Side-chain swaps in a nanobody directed at a pyridoxamine 5'-phosphate oxidase domain protein

The target is a pyridoxamine 5'-phosphate oxidase N-terminal domain-containing protein from Actinomycetes: MELTGMDSGSHGVAIRMNSPRDDLDPDLLRIVADHQESILITLRRDGRPQSSNVIHLWEPETASALISVTAPRAKSRNVERDPRVSLHVLGDGFFSAYAVAEGTGTLSPVAAAPDDPTVDLLVDWYRAFRNEDHPDWDDYRAAMVREQRRLLRVRVERVYGMTRLPR

The starting binder is a nanobody (VHH) of 114 residues: QVQLVETGGGLVQPGGSLRLSCTASGFTSILKYDTWYRQAPGKQRELVAVIRLSDGKTNYTDSVRGRFTISRDNTKNMVYLQMNSLKPEDTAVYYCNVLLSESWGQGTQVTVSS

Predicted complex (target, then binder):
């Protein structure tokens, strides 16, 4: 997957960055890329962190994480108000390496009907995350609407952490 | 920097047609969709139509299904929205975008009035 090529002859369209961020530590990004379980941290109105367990799908070409969230949960409402988020990813074992990815969150519309565009996105997300089809797409689509699911994209701007514990 | 430039808006009678154009972004995601959104005064921006780049599959919100058609010209990197059977409730500023991008153009005004 890659942003490539710019057309010529149209009004001054600029290309978005289409490669992994060179200003981000690649060893820490590898921790994010090698794991799918993480803790999403969002900001409540009073500034207190709100954390929750999530599954993230890493998108290396844009240094972004894609996360399925439920709209009535605090994490979705917090991101609507303040898009600053952090994603805490543990390495292998609790005392091993970890990475914290800081970024900006963007939300899809909330799933409203089994055949709407948001549910199409959630189907594509599931297929990419699982690398296989769901055994019953009709049931999956209904569940996305019932759960009021939406997709959250976190564009990573900074990463910090530890690549290994000292011995 | 990505800049999105929407064109083709204007004033049209109910029942009329317009065709919007936008230079498609080179930005890709593993969820590769180009989109049109619209925003009426005092309302939230809403998704209108999407097209998946891998196979050209399209989808629409219920309010425009059957009246609007999204399409893409890969040789020109252009995205279009053909709007037929326009109604006053279609009045809005229309924006193209890559799905889940934070970057927005200025949009193009569509006004449908009798």
């Amino acid at each position: 997957m890659e942003l490539t090529g710019m057309d010529s002859g149209s009004h001054g369209v600029a290309i978005r960055m289409n490669s992994p961020r060179d200003d981000l530590d690649p060893d820490l990004l590898r921790i994010v890329a090698d794991h799918q379980e993480s803790i999403l941290i969002t900001l409540r109105r009073d500034g207190r962190p709100q954390s929750s367990n999530v599954i993230h799908l890493w998108e290396p070409e844009t240094a972004s994480a894609l996360i399925s969230v439920t709209a009535p949960r605090a994490k979705s409402r917090n991101v609507e108000r303040d898009p600053r988020v952090s994603l805490h990813v543990l390495g292998d074992g609790f005392f091993s390496a970890y990475a914290v990815a800081e970024g900006t969150g963007t939300l899809s519309p909330v799933a409203a009907a089994p055949d709407d565009p948001t549910v199409d996105l959630l189907v594509d997300w599931y297929r990419a995350f699982r690398n296989e089809d769901h055994p019953d797409w009709d049931d999956y689509r209904a569940a996305m609407v019932r759960e009021q699911r939406r997709l959250l994209r976190v564009r990573v701007e900074r990463v910090y952490g530890m690549t290994r514990l000292p011995r | 920097q990505v800049q999105l430039v929407e064109t083709g808006g204007g004033l049209v009678q109910p029942g009329g047609s317009l065709r919007l154009s936008c230079t498609a972004s080179g930005f890709t995601s593993i969820l590769k969709y180009d989109t049109w959104y619209r925003q009426a005064p005092g309302k939230q921006r809403e998704l209108v139509a999407v097209i998946r780049l891998s196979d050209g599959k399209t989808n629409y919100t219920d309010s425009v299904r059957g009246r609007f058609t999204i399409s893409r010209d890969n040789t020109k990197n252009m995205v279009y929205l053909q709007m037929n059977s326009l109604k006053p409730e279609d009045t809005a500023v229309y924006y193209c975008n890559v799905l889940l991008s934070e970057s927005w153009g200025q949009g193009t005004q569509v006004t449908v009035s009798s």

The site mixes hydrophobic and charged surfaces. Target L57, L66, L121 and W125 meet the binder's CDR1 loop, as do the acidic E59 and D124. CDR2 faces the helical target residues P117, D120 and D124, while CDR3 lies against strands bearing T104, T106, L151, R153 and R155. Numbering runs sequentially along each chain and follows no antibody scheme. All structures and outcomes here are computed rather than measured, so real binding may differ.

1. Against the starting design, L31Y is predicted to leave the nanobody a much poorer binder. The CDR1 leucine nestles against target L66, D124 and W125, whereas tyrosine finds no lasting partner. The binder shifts, and its S29 and I30 lose their hydrogen bonds to target E59. A larger side chain with a polar tip probably fits this mostly hydrophobic patch badly.

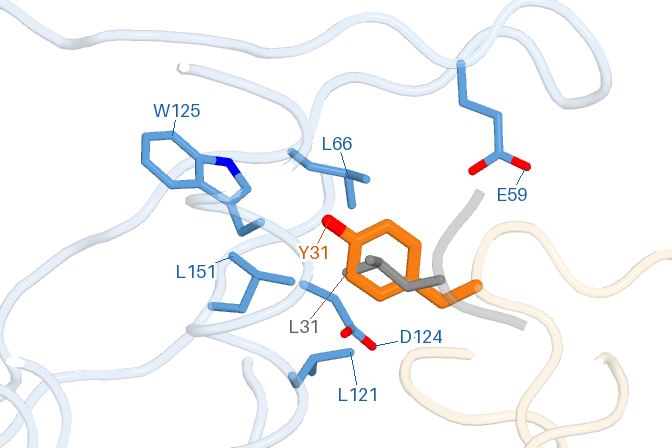
L31Y beside target L66, D124 and W125, with the old side chain in gray, the new one in orange and target residues in blue. Throughout, dashed lines are the polar contacts of just the one model drawn; some don't hold up in repeat predictions, and the text doesn't count them.

2. With Y33K in place, the binder is expected to fall far short of the running best. The CDR1 tyrosine rests on target L121 and D124 and hydrogen-bonds to the latter. Lysine might seem a natural partner for aspartate, but it lacks the ring's broad packing surface. The variant cannot be placed reliably on the target, so its contacts are unknown.

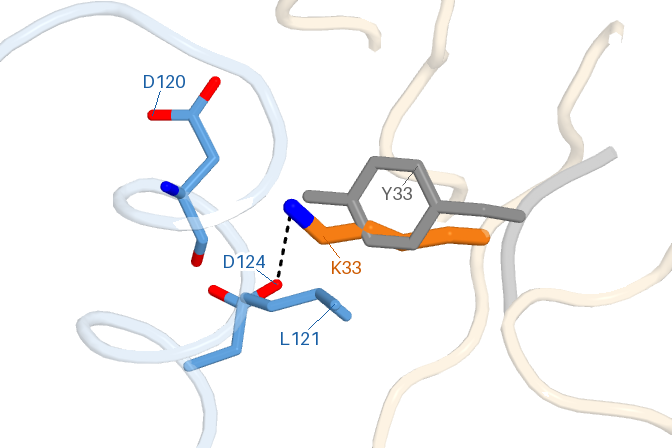
Y33K with target D120, L121 and D124.

3. When it comes to S29N and K57V together, modelled binding gets worse. In CDR1, asparagine keeps the serine's hydrogen bond to target E59 and adds packing there. In CDR2, valine gives up the lysine's salt bridge to target D120 and makes no stable contact, and the binder moves. The lost charge pair is a plausible cause, although neither swap is tested alone.

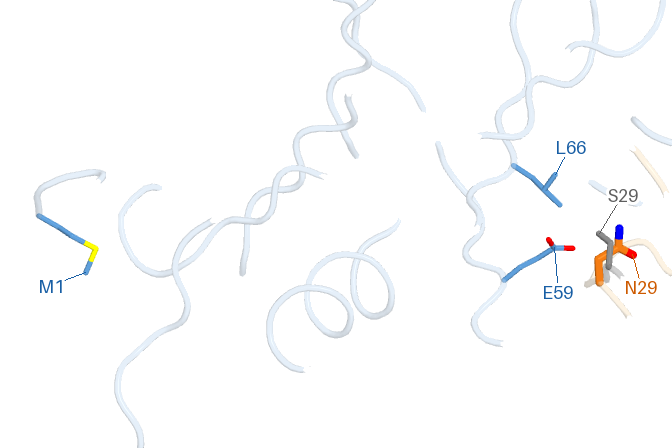
S29N with target M1, E59 and L66.

4. For V50G, the prediction is that binding is down. This CDR2 valine covers the ring of target P117, which glycine has no side chain to reach. As the binder resettles, its Y33 moves onto that proline and trades a hydrogen bond with target D124 for one with D120. The rearrangement apparently fails to replace the valine's packing, and the starting design remains the running best.

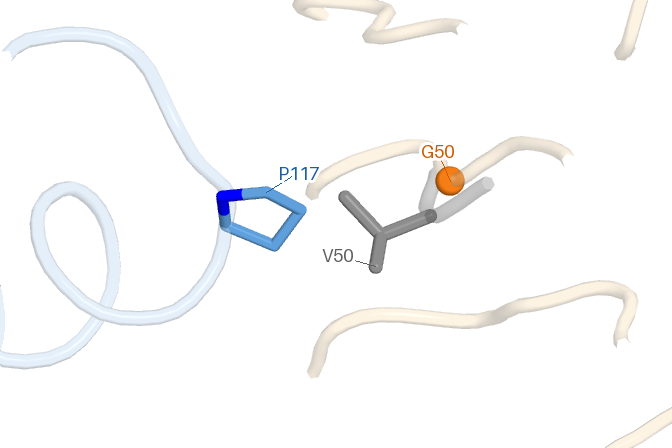
V50G next to target P117.

5. Against the running best, S29G is predicted to make a better binder. Serine's hydrogen bond to target E59 disappears, and glycine only grazes target E59, E61 and T62. These contacts do not explain the gain, though a more flexible backbone may let CDR1 sit more comfortably in the altered pose. S29G is carried forward.

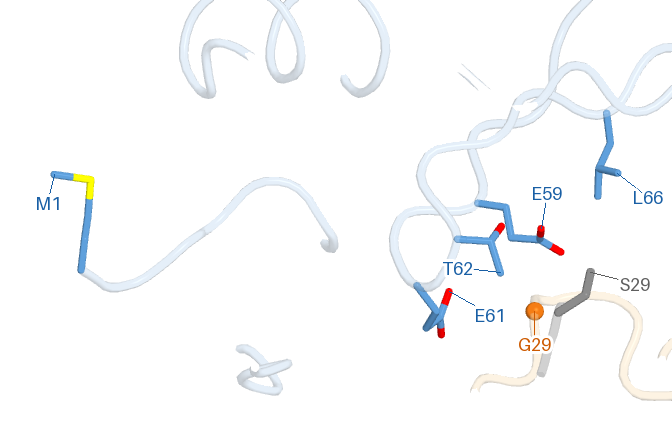
S29G among target E59, E61 and T62.

6. With G29P and R52I in place, the modelled binder underperforms the running best by a wide margin. Proline constrains the CDR1 backbone where glycine leaves it free, and isoleucine cannot form the CDR2 arginine's salt bridge to target D124. Either could be harmful, but no dependable bound structure emerges and their effects cannot be separated.

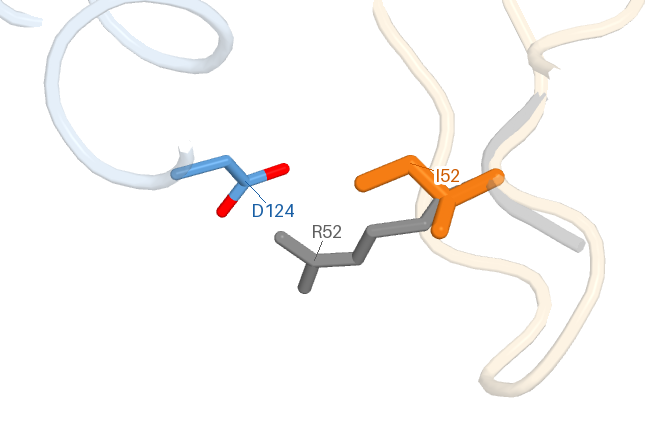
R52I near target D124, with the variant superimposed on the earlier design's pose.

7. In the case of G29V with E102D, predicted binding weakens. Valine presses against target E59, which glycine only brushes. In CDR3, the shorter aspartate retains glutamate's packing on target T104 and R155 and its salt bridge to R155. The contacts reveal no clear cause, and the decline cannot be assigned to either swap.

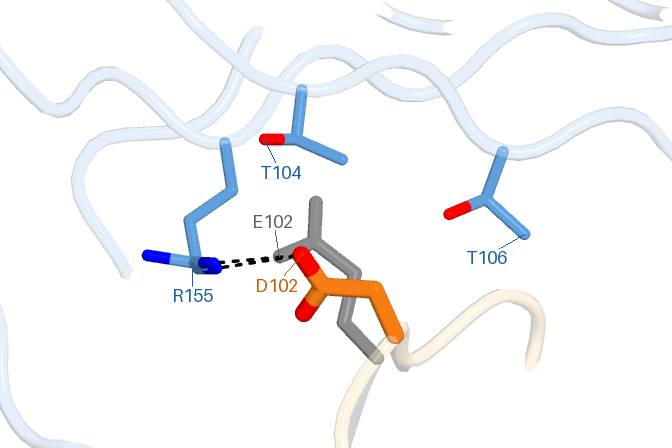
E102D with target T104, T106 and R155, the old binder superimposed on the new pose.

8. The computed call for L100E is that binding is sharply down. This CDR3 leucine lies across target T106, S108, L151 and R153. Glutamate gains a salt bridge to R153 but loses L151, and the backbone hydrogen bond moves from R153 to T106 as the binder shifts. Hydrophobic cover seems to be worth more here than a charge pair, perhaps because stripping water from a carboxylate is costly.

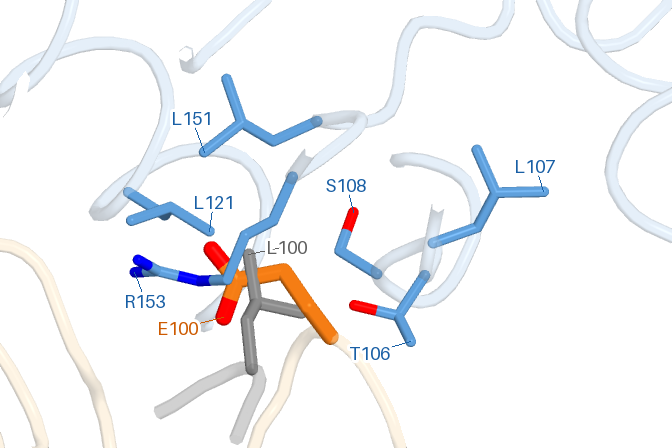
L100E amid target T106, L107, S108, L151 and R153.

9. Relative to the running best, L99F is predicted to yield a stronger binder. The CDR3 leucine touches target L121, while phenylalanine reaches both L121 and P109. In the adjusted pose, binder L31 and L100 also close in on target L121, suggesting a tighter hydrophobic cluster around it. L99F joins S29G in the running best.

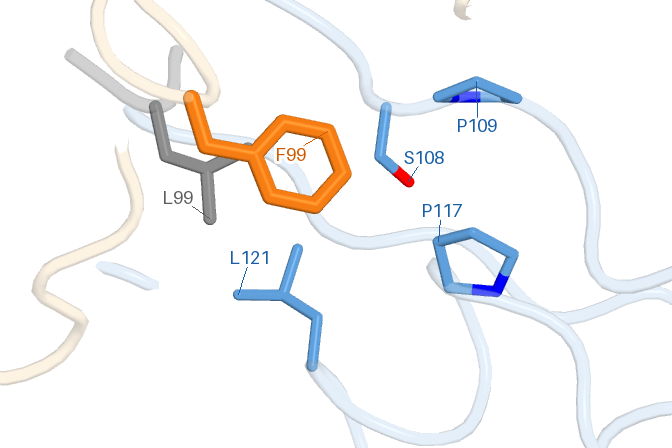
L99F with target S108, P109, P117 and L121.

10. With Y33F in place, the binder is expected to trail the running best badly. The ring still meets target L121 and D124, but without its hydroxyl it cannot hydrogen-bond to D124. The pose changes, drawing binder L31 and L100 away from target L121, and binder F99 away from target P109. The hydroxyl thus appears to help position the wider interface.

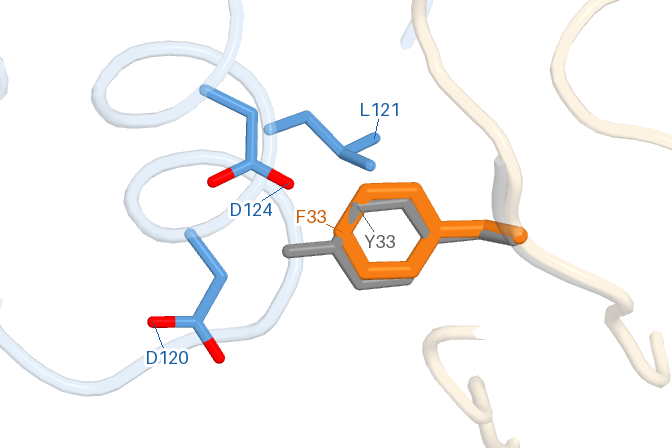
Y33F with target D120, L121 and D124, the old binder overlaid on the new pose.

11. When it comes to L31F, modelled binding gets much worse. Phenylalanine keeps the leucine's contacts with target L66, D124 and W125, reaches A128 and adds a backbone hydrogen bond to target E59. However, it loses target L121, while binder F99 and L100 part from target P109 and L107 respectively. In this setting, the bulkier ring may be accommodated at the expense of CDR3 packing.

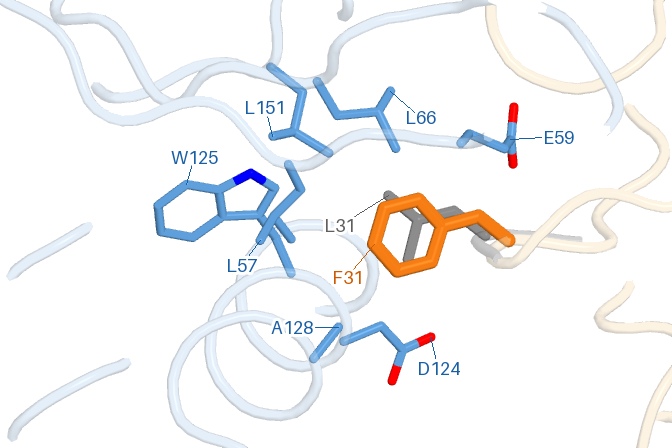
L31F with target E59, L66, D124, W125 and A128.

12. For L31F combined with N59W, predicted binding is up. In CDR2, tryptophan abandons asparagine's hydrogen bonds to target D120 and the D115 backbone, and lies against target D116 and P117. The binder repositions so that F31 spans target L57, L66, L121, D124, W125 and A128, and binder Y33 gains hydrogen bonds to the backbone of target D120 and L121. Since only N59W distinguishes this variant from the previous one, tryptophan seems to favor a pose that suits F31, though its effect alongside L31 is untested. Both swaps are carried forward.

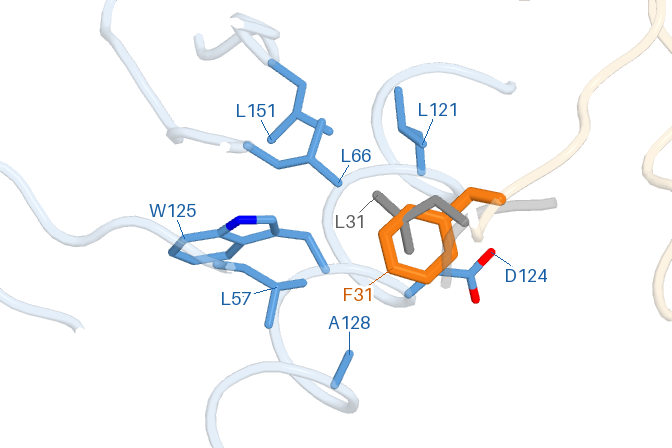
L31F surrounded by target L57, L66, L121, D124, W125 and A128.

13. Against the running best, F31Y and S101G together are predicted to leave a far poorer binder. Tyrosine leaves the phenylalanine's hydrophobic patch for target T62, and binder I30 loses its hold on target E59. In CDR3, serine and glycine alike only skim target T106. The resemblance to trial 1 suggests that the patch rejects a hydroxyl, although a contribution from the glycine cannot be excluded.

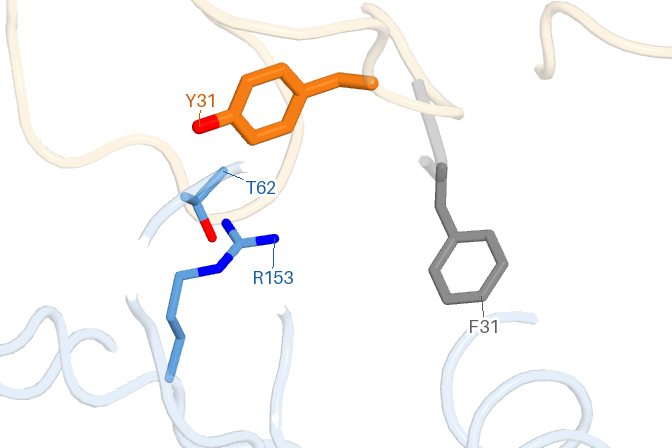
F31Y with target T62 and R153, the old binder superimposed on the new pose.

14. With L100Y in place, the binder is computed to underperform the running best. Tyrosine retains contact with target S108, L151 and R153 and reaches L121, but it loses L107 and the backbone hydrogen bond to R153. Binder E102 also stops packing against target R155. Despite new contacts elsewhere, the large ring probably seats CDR3 less well on the target's strands.

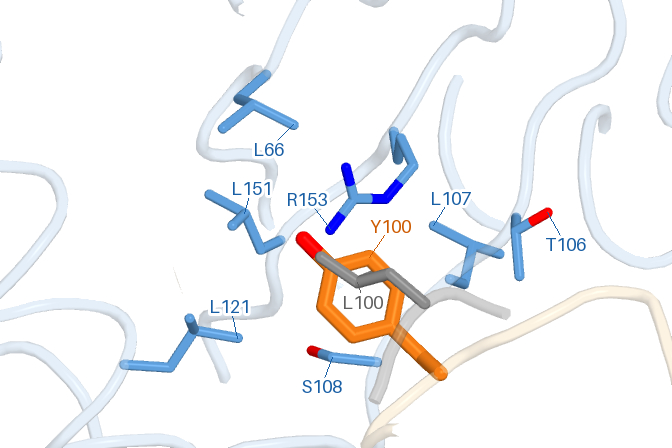
L100Y with target L107, S108, L121, L151 and R153.

15. As for W59H with L100V, expected binding declines. Histidine keeps the contacts with target D116 and P117 and restores hydrogen bonds to D120 and the D115 backbone. Valine preserves the backbone hydrogen bond to target R153 and touches T106, but no longer packs against L151 or R153. Both side chains are smaller, so reduced hydrophobic burial at either position may outweigh the added polar contacts.

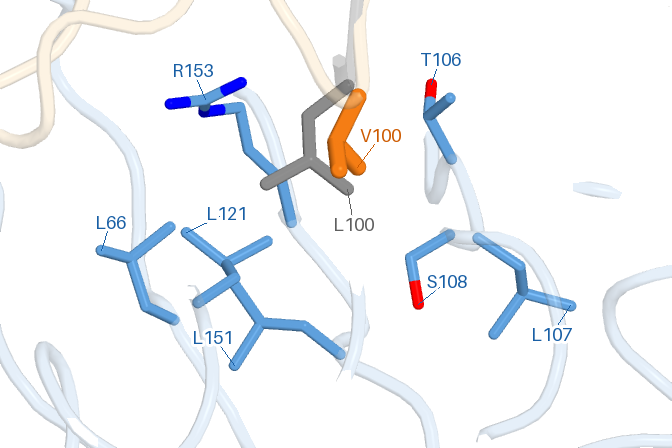
L100V with target T106, L107, S108, L151 and R153.

16. The prediction for Y33V is that binding is steeply down. Tyrosine hydrogen-bonds to target D124 and to the backbone of D120 and L121, whereas the short, nonpolar valine scarcely reaches L121. The binder shifts, and its F31 loses target L57 and A128. Together with the lysine and phenylalanine variants, this suggests that the position needs both ring and hydroxyl.

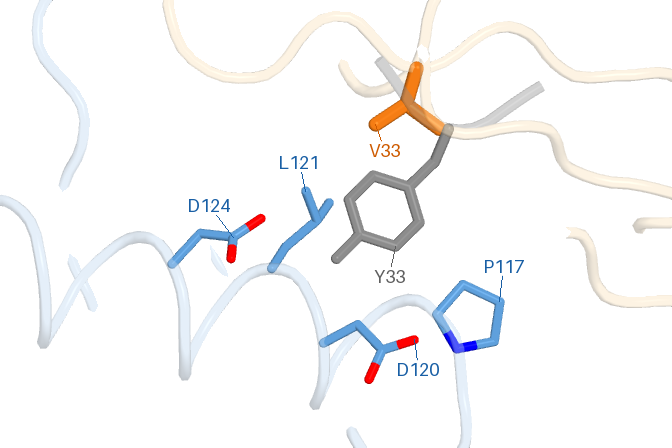
Y33V with target P117, D120, L121 and D124.

The best design overall comes from trial 12 and carries S29G, L31F, N59W and L99F. It is predicted to bind far better than the starting design, and its interface is modelled with confidence.

Its sequence is: QVQLVETGGGLVQPGGSLRLSCTASGFTGIFKYDTWYRQAPGKQRELVAVIRLSDGKTWYTDSVRGRFTISRDNTKNMVYLQMNSLKPEDTAVYYCNVFLSESWGQGTQVTVSS

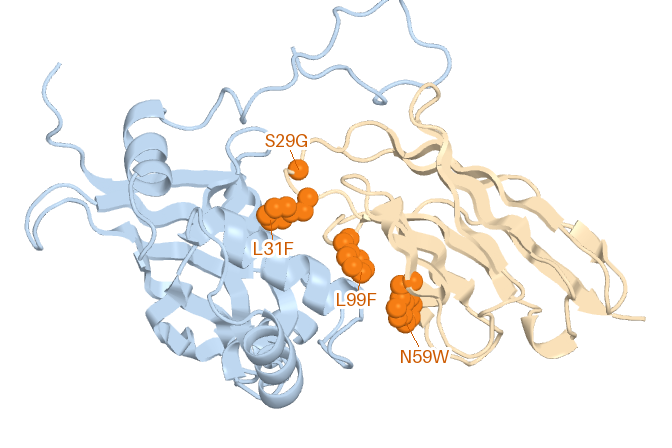
The whole final complex, with the target in pale blue, the binder in pale orange and the side chains that differ from the start as orange spheres.

For this target, the predictions favor hydrophobic packing held in register by well-placed polar groups. In CDR1, they call for tyrosine at position 33, bonded to the target helix around D124, and a nonpolar residue at 31 against target L66 and W125, with phenylalanine favored only alongside binder W59. Glycine is preferred at 29, next to binder I30, whose backbone holds target E59. Binder V50, W59 and F99 supply nonpolar cover for target P117, with F99 also reaching P109, and leucine at 100 best fits the surface around target L107, L151 and R153.

The favored design also pairs binder R52 and K57 with target D124 and D120, and binder E102 with target R153 and R155, although no single swap isolates the worth of these salt bridges. The predictions argue against replacing binder Y33, placing tyrosine at 31, removing the side chain at 50, or putting an acidic or bulky aromatic residue at 100. They also favor judging swaps in context, since one that lowers predicted binding alone can belong to a pair that raises it.